The binder, a nanobody, covers a mostly helical surface of FliS, a bacterial flagellar secretion chaperone, where hydrophobic side chains lie among charged ones beside a stretch of loop. All structures and outcomes here are computed, and real binding may differ.

Target sequence: MNSAMEYRRVEINTSDKVRIVSLLYDGAISFMRMALQGIEDGDIVSKGLYIGKATSIVGELSSSLDMETGGEISPNLKRLYDFILDRLFHANMRNDRDAMDVAIKVLDVLRDAWKDIEKNQHCRPAVEGRPLGMGVRV

Starting binder: EVQLVESGGGLVQAGGSLRLSCAASGSIILTVISRWYRQAPGKQRELVASIDLLGNTNYVDSVKGRFTISRDNAENTLYLQMNSLKPEDTAVYYCWDAILTGRLSSYWGQGTQVTVSS

Numbering is sequential along each chain, not by an antibody scheme. Initially the binder's CDR1 and CDR2 meet at target Leu23, while CDR3 reaches from the target's Val10 loop to Glu60. Each variant is compared with the reference, the best design so far, and its edits carry forward only if it becomes the reference.

Leucine 30 to valine, alanine 98 to glycine and leucine 100 to methionine give a predicted regression. In the reference, binder Leu30 in CDR1 rests on target Ile57, while in CDR3 Ala98 grazes target Ile20 and Leu100 meets target Glu60. The variant has no reliable placement, so the cause is unresolved.

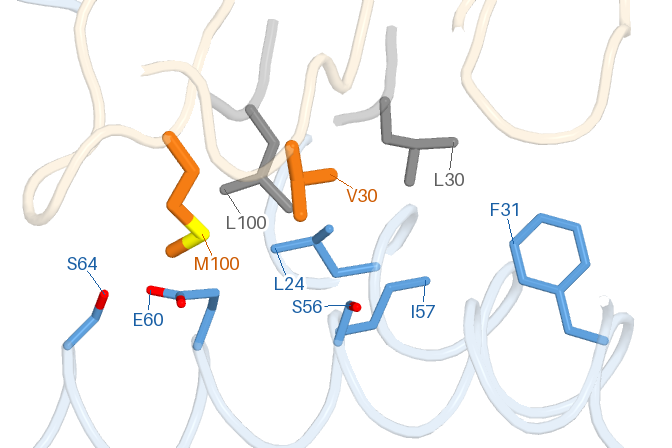
Leucine 100 to methionine and leucine 30 to valine near target Ile57 and Glu60, with old side chains gray, new ones orange and target residues blue. Dashes in these pictures mark polar contacts in a single prediction; the description keeps to bonds found in a majority of the models.

For leucine 100 to isoleucine, predicted binding improves. The side chain still lies against target Glu60, but the binder shifts, bringing its Leu53 onto target Phe31 and its Leu54 onto target Gly27. The gain may come from this reseating of CDR2. This becomes the reference.

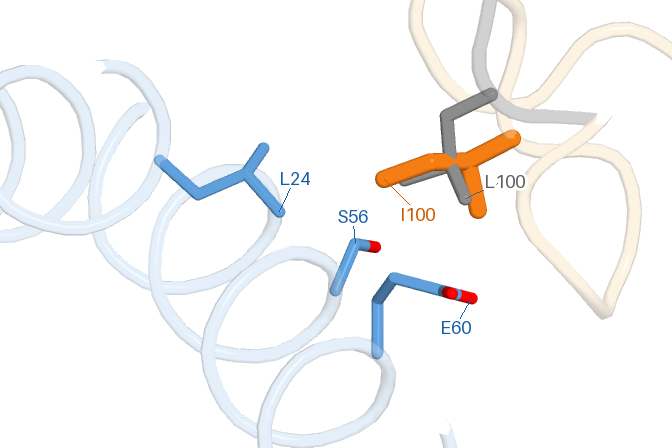
Leucine 100 to isoleucine, with target Leu24, Ser56 and Glu60.

The complex with leucine 104 to threonine and serine 105 to glycine, both in CDR3, is predicted to be about as tight as the reference. Thr104 loses leucine's packing on target Ile12 but keeps the backbone hydrogen bond to target Glu60 and adds one from its hydroxyl. Binder Asp52 pairs with target Arg19, while the recent CDR2 contacts disappear. Gains and losses seem to cancel, and the reference stays.

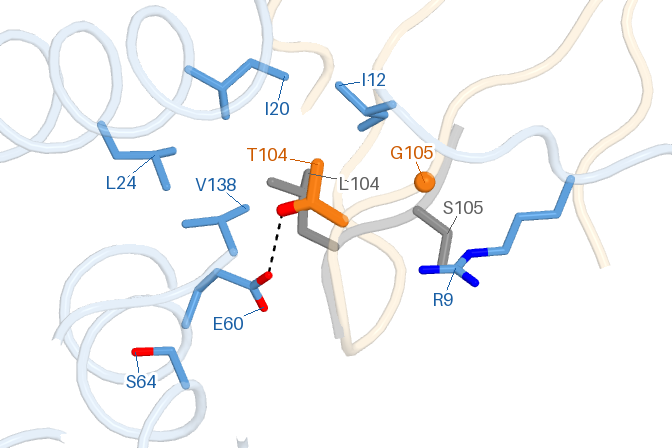
Leucine 104 to threonine and serine 105 to glycine, with target Arg9, Ile20 and Glu60.

With aspartate 52 to asparagine, leucine 54 to tyrosine and isoleucine 100 to leucine, the binder is expected to hold far less tightly. CDR2 loses a charge beside target Leu23 and gains a bulky ring by target Asp26 and Gly27. Either might disturb the fit, but the model settles on no arrangement.

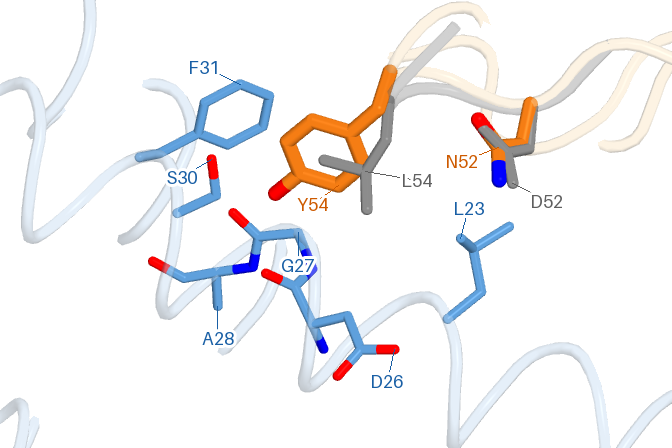
Leucine 54 to tyrosine and aspartate 52 to asparagine, overlaid on the earlier pose near target Leu23, Asp26 and Gly27.

Leucine 104 to tyrosine, serine 106 to methionine and tyrosine 107 to aspartate bring a large predicted regression. In the reference these residues lie along the target's loop, with binder Ser106 hydrogen-bonded to target Val10 and binder Tyr107 against target Arg8 and Arg9. Aspartate might seem to suit those arginines, yet no dependable complex emerges.

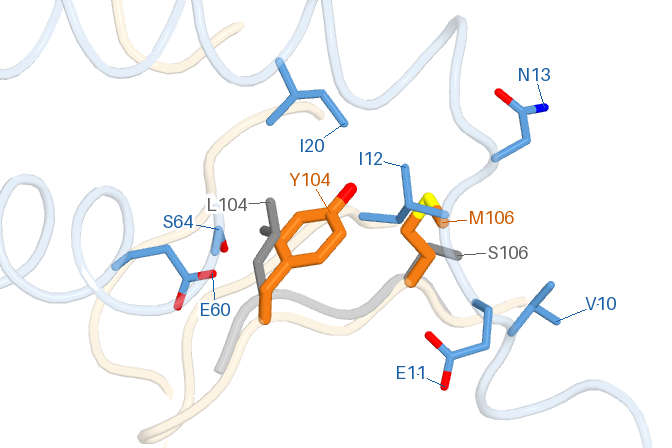
Leucine 104 to tyrosine and serine 106 to methionine, overlaid on the earlier pose near target Val10, Ile12 and Glu60.

For aspartate 52 to serine and tyrosine 107 to threonine, modelled binding worsens sharply. Both side chains shrink, one beside target Leu23 and the other against target Arg8 and Arg9. The binder's placement becomes uncertain, and neither edit can be singled out.

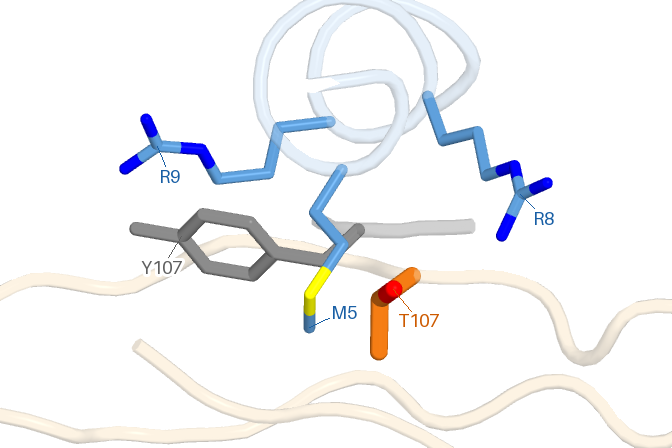
Tyrosine 107 to threonine, with target Met5, Arg8 and Arg9.

The complex with aspartate 52 to histidine alone is predicted to be far weaker. Again there is no trustworthy pose, this time from a single edit. Aspartate packs against target Leu23 near target Arg19, so a small, negative side chain plausibly suits the spot.

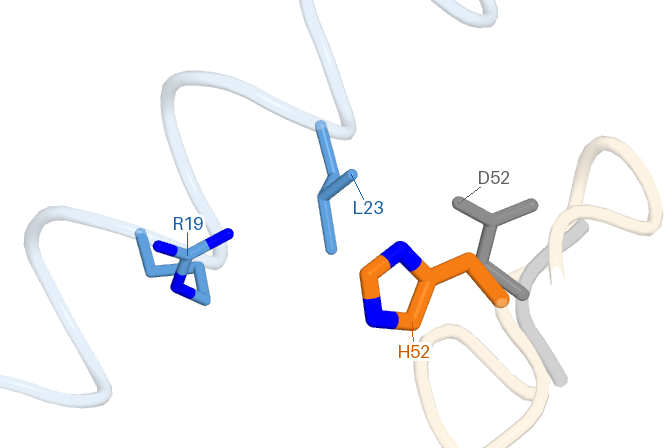
Aspartate 52 to histidine, with target Arg19 and Leu23.

With leucine 53 to methionine in CDR2, the binder is expected to bind more tightly. Leucine packs only on target Phe31, whereas methionine also reaches target Leu23, Leu24 and Ile57. Its longer, flexible chain probably fills this hydrophobic patch better. This becomes the reference.

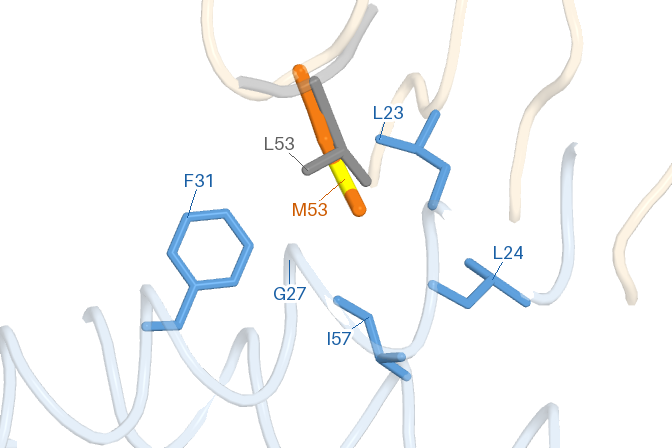
Leucine 53 to methionine, with target Leu23, Leu24, Phe31 and Ile57.

Isoleucine 29 to aspartate and aspartate 52 to isoleucine produce a steep predicted decline. Binder position 29, in CDR1, only brushes target Ser56 either way. Ile52 keeps the contact with target Leu23 and adds target Val138, but this extra packing may not make up for the missing carboxylate.

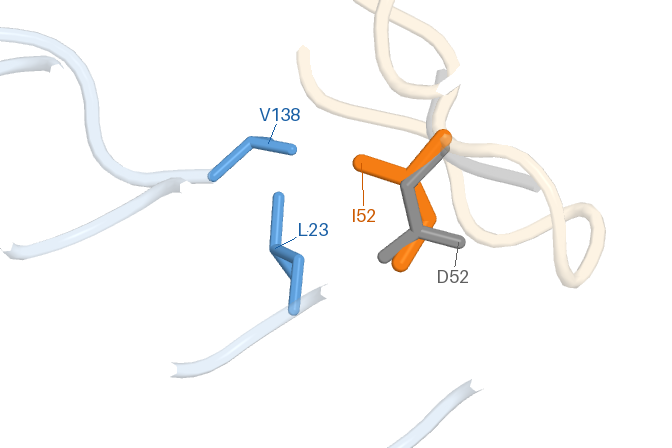
Aspartate 52 to isoleucine, with target Leu23 and Val138.

For leucine 104 to glutamine, predicted binding worsens. Glutamine hydrogen-bonds to target Ser64 but gives up leucine's packing on target Ile12 and Glu60 and the backbone bond to Glu60. Binder Met53 also leaves target Phe31. The new polar contact seems a poor trade.

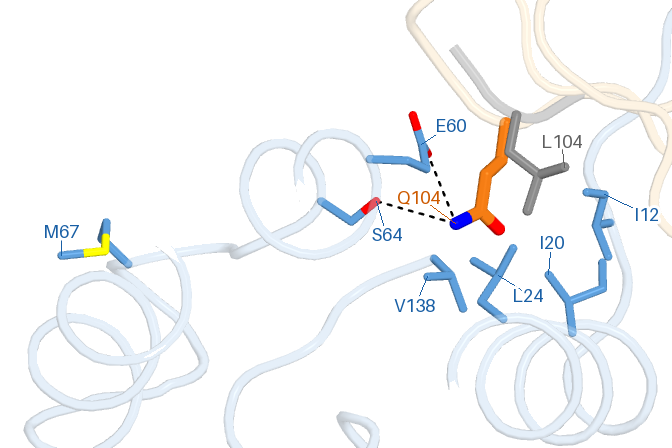
Leucine 104 to glutamine, with target Ile12, Glu60 and Ser64.

The complex with isoleucine 100 to methionine, arginine 103 to glutamate and leucine 104 to tyrosine is computed to be weaker. Met100 packs more fully on target Ser56, Ile57 and Glu60, and Tyr104 meets target Ile20. However, Glu103 puts a negative charge near target Glu60, and the shifted binder lifts its Met53 off target Leu24 and Phe31. Either could outweigh the gains.

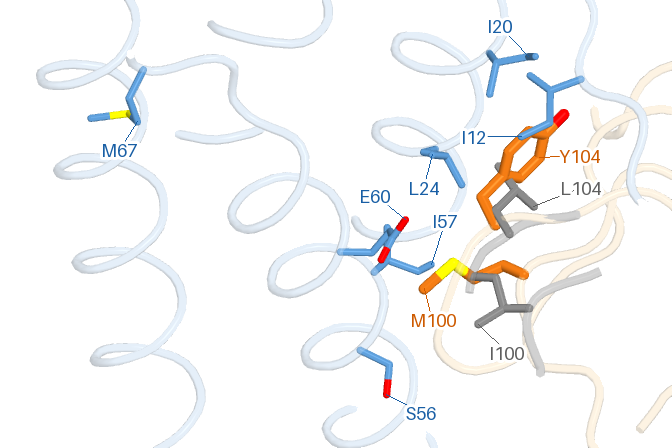
Leucine 104 to tyrosine and isoleucine 100 to methionine, with target Ile20, Ile57 and Glu60.

With glycine 102 to asparagine in CDR3, the binder is expected to bind about as tightly. Glycine has no consistent target contact and asparagine only skims target Glu60, so there is apparently little at stake. The reference stays.

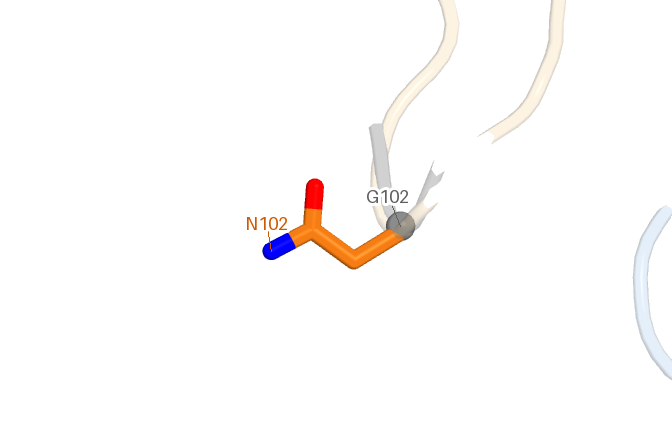
Glycine 102 to asparagine, with no target residue close enough to draw.

Arginine 103 to lysine makes essentially no predicted difference. Arginine lightly touches target Glu60, while lysine sits near the like charge of target Arg9 without evident cost. The reference is unchanged.

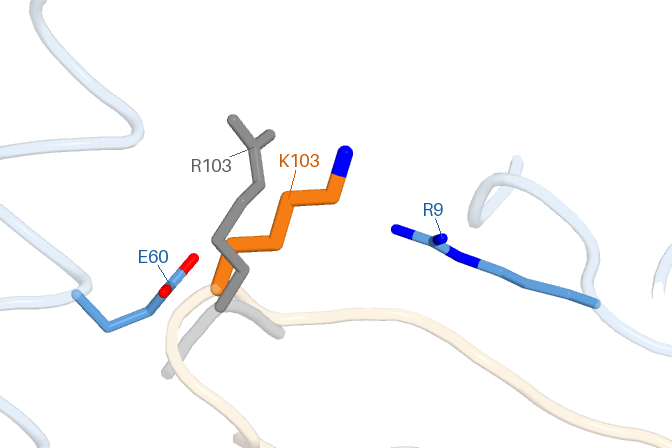
Arginine 103 to lysine, with target Arg9 and Glu60.

For isoleucine 29 to valine and alanine 98 to leucine, modelled binding improves. Val29 remains marginal, near target Lys53 and Ser56, while Leu98 turns a glancing touch on target Ile20 into hydrophobic packing. The binder shifts and its Ser106 loses the backbone pairing with target Val10. Leu98 is the likelier contributor, though it is not tested alone. Both edits enter the reference.

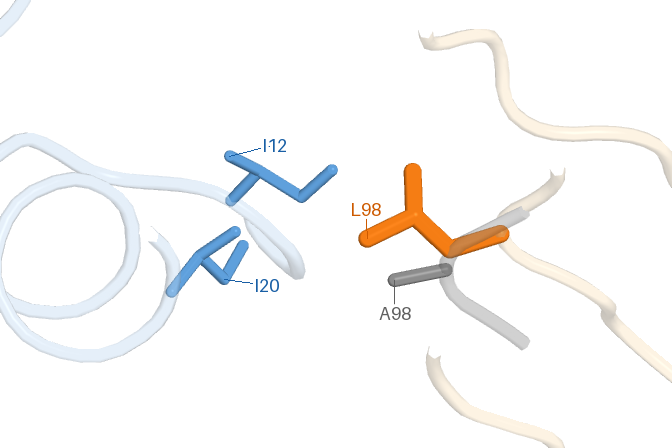
Alanine 98 to leucine, with target Ile12 and Ile20.

The complex with isoleucine 100 to valine and leucine 104 to glutamate is predicted to be much weaker. The shorter Val100 loses its packing on target Ser56 and Ile57. Glu104 abandons target Glu60, perhaps through charge repulsion, and only grazes target Arg8.

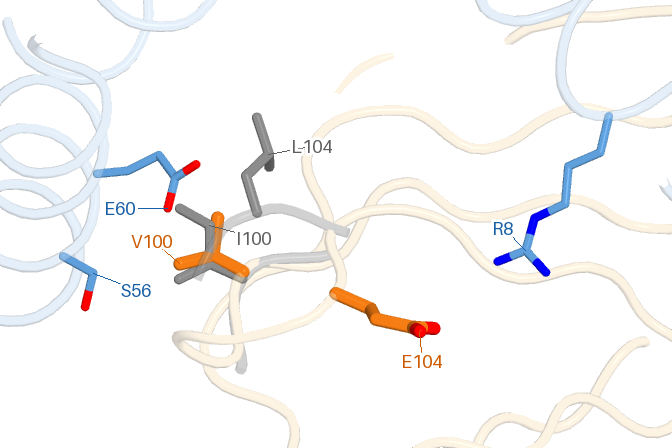
Leucine 104 to glutamate and isoleucine 100 to valine near target Arg8, Ser56 and Glu60, with the old binder overlaid on the new pose.

With isoleucine 100 to valine and leucine 104 to tyrosine, the binder is expected to bind far less tightly. Tyr104 preserves the backbone bond to target Glu60, but Val100 again misses target Ser56 and Ile57, and binder Met53 leaves target Leu24 and Phe31. Valine may be too short, although both variants carrying it also change position 104.

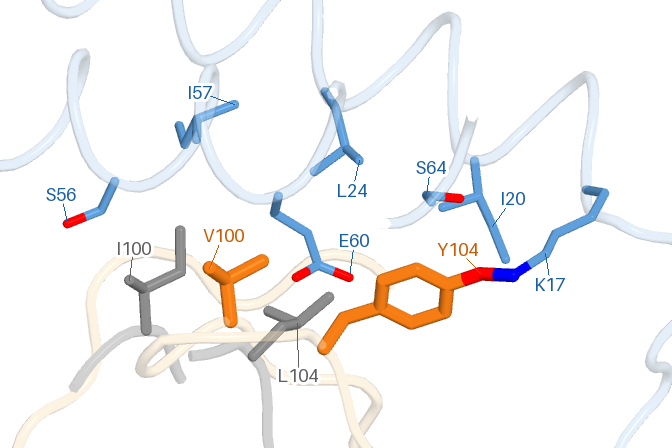
Leucine 104 to tyrosine and isoleucine 100 to valine, with target Ile20, Ile57 and Glu60.

Leucine 54 to asparagine, isoleucine 100 to leucine and serine 105 to arginine yield a predicted improvement. Asn54 replaces packing on target Leu23 and Asp26 with a hydrogen bond to Asp26, a natural partner for an amide. Leu100 spans target Ser56, Ile57 and Glu60, while Arg105 finds no steady partner. The binder shifts, and the backbone of its Ile28 bonds to target Lys53. Leucine fared worse than isoleucine at 100 earlier, so that preference may depend on context. All three edits enter the reference, with the credit undivided.

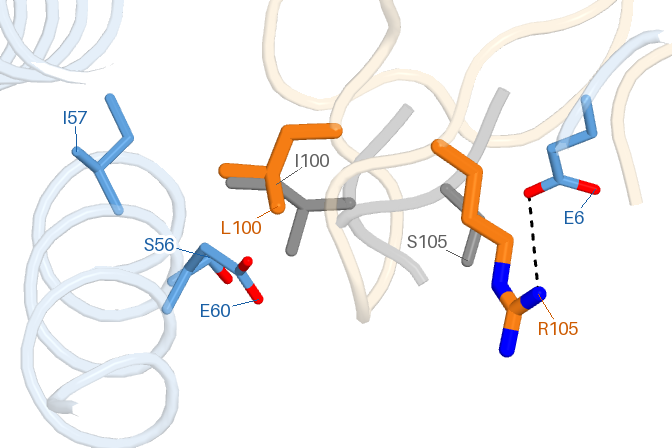
Isoleucine 100 to leucine and serine 105 to arginine, with target Glu6, Ser56, Ile57 and Glu60.

For valine 32 to tyrosine and leucine 100 to proline, predicted binding falls sharply. Tyrosine may crowd target Leu23, where valine fits in CDR1, and proline may distort CDR3 while losing leucine's reach to target Ile57. No credible placement is found to distinguish these possibilities.

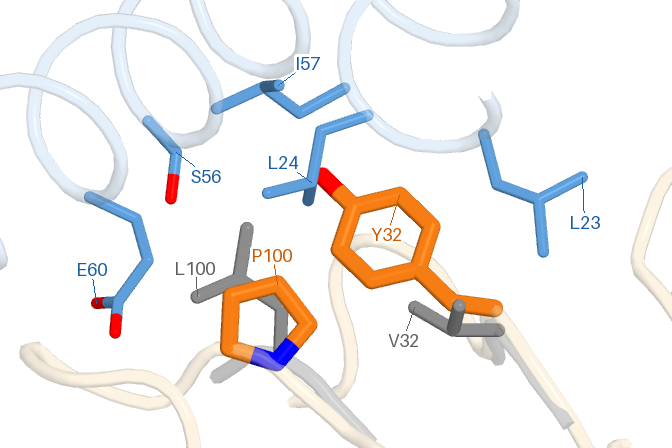
Valine 32 to tyrosine and leucine 100 to proline, with target Leu23, Ile57 and Glu60.

The best design carries Val29, Met53, Asn54, Leu98 and Arg105, with position 100 back at leucine. It is predicted to bind far better than the start, through a confidently modelled interface.

Final binder: EVQLVESGGGLVQAGGSLRLSCAASGSIVLTVISRWYRQAPGKQRELVASIDMNGNTNYVDSVKGRFTISRDNAENTLYLQMNSLKPEDTAVYYCWDLILTGRLRSYWGQGTQVTVSS

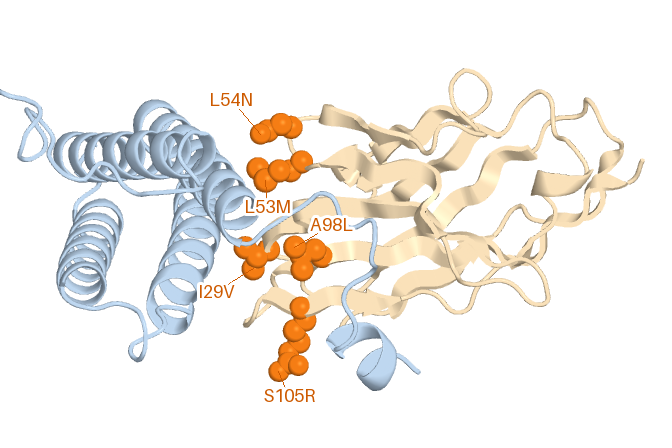
The whole final complex, target pale blue and binder pale orange, with side chains that differ from the start as orange spheres.

On this target, the predictions favor hydrophobic cover over the helices. Binder Val32, Ile33 and Met53 gather on target Leu23, binder Leu30 covers target Phe31, and binder Leu98 covers target Ile20. Binder position 100 suits leucine or isoleucine, reaching target Ser56 and Ile57, and leucine at 104 rests on target Glu60. The binder's framework Tyr37 and Trp108 hold target Val10.

Around this core they favor polar partners: binder Asp52 for target Arg19, Asn54 for target Asp26, and Arg103 for target Glu60, although lysine at 103 and asparagine at 102 are tolerated in an earlier reference. Above all, they argue against replacing binder Asp52, since every variant that does so fares far worse. Glutamine at 104 is also disfavored. From combined edits only, the same caution extends to valine or proline at 100, tyrosine at 32 or 104, glutamate at 103 or 104, and loss of Tyr107.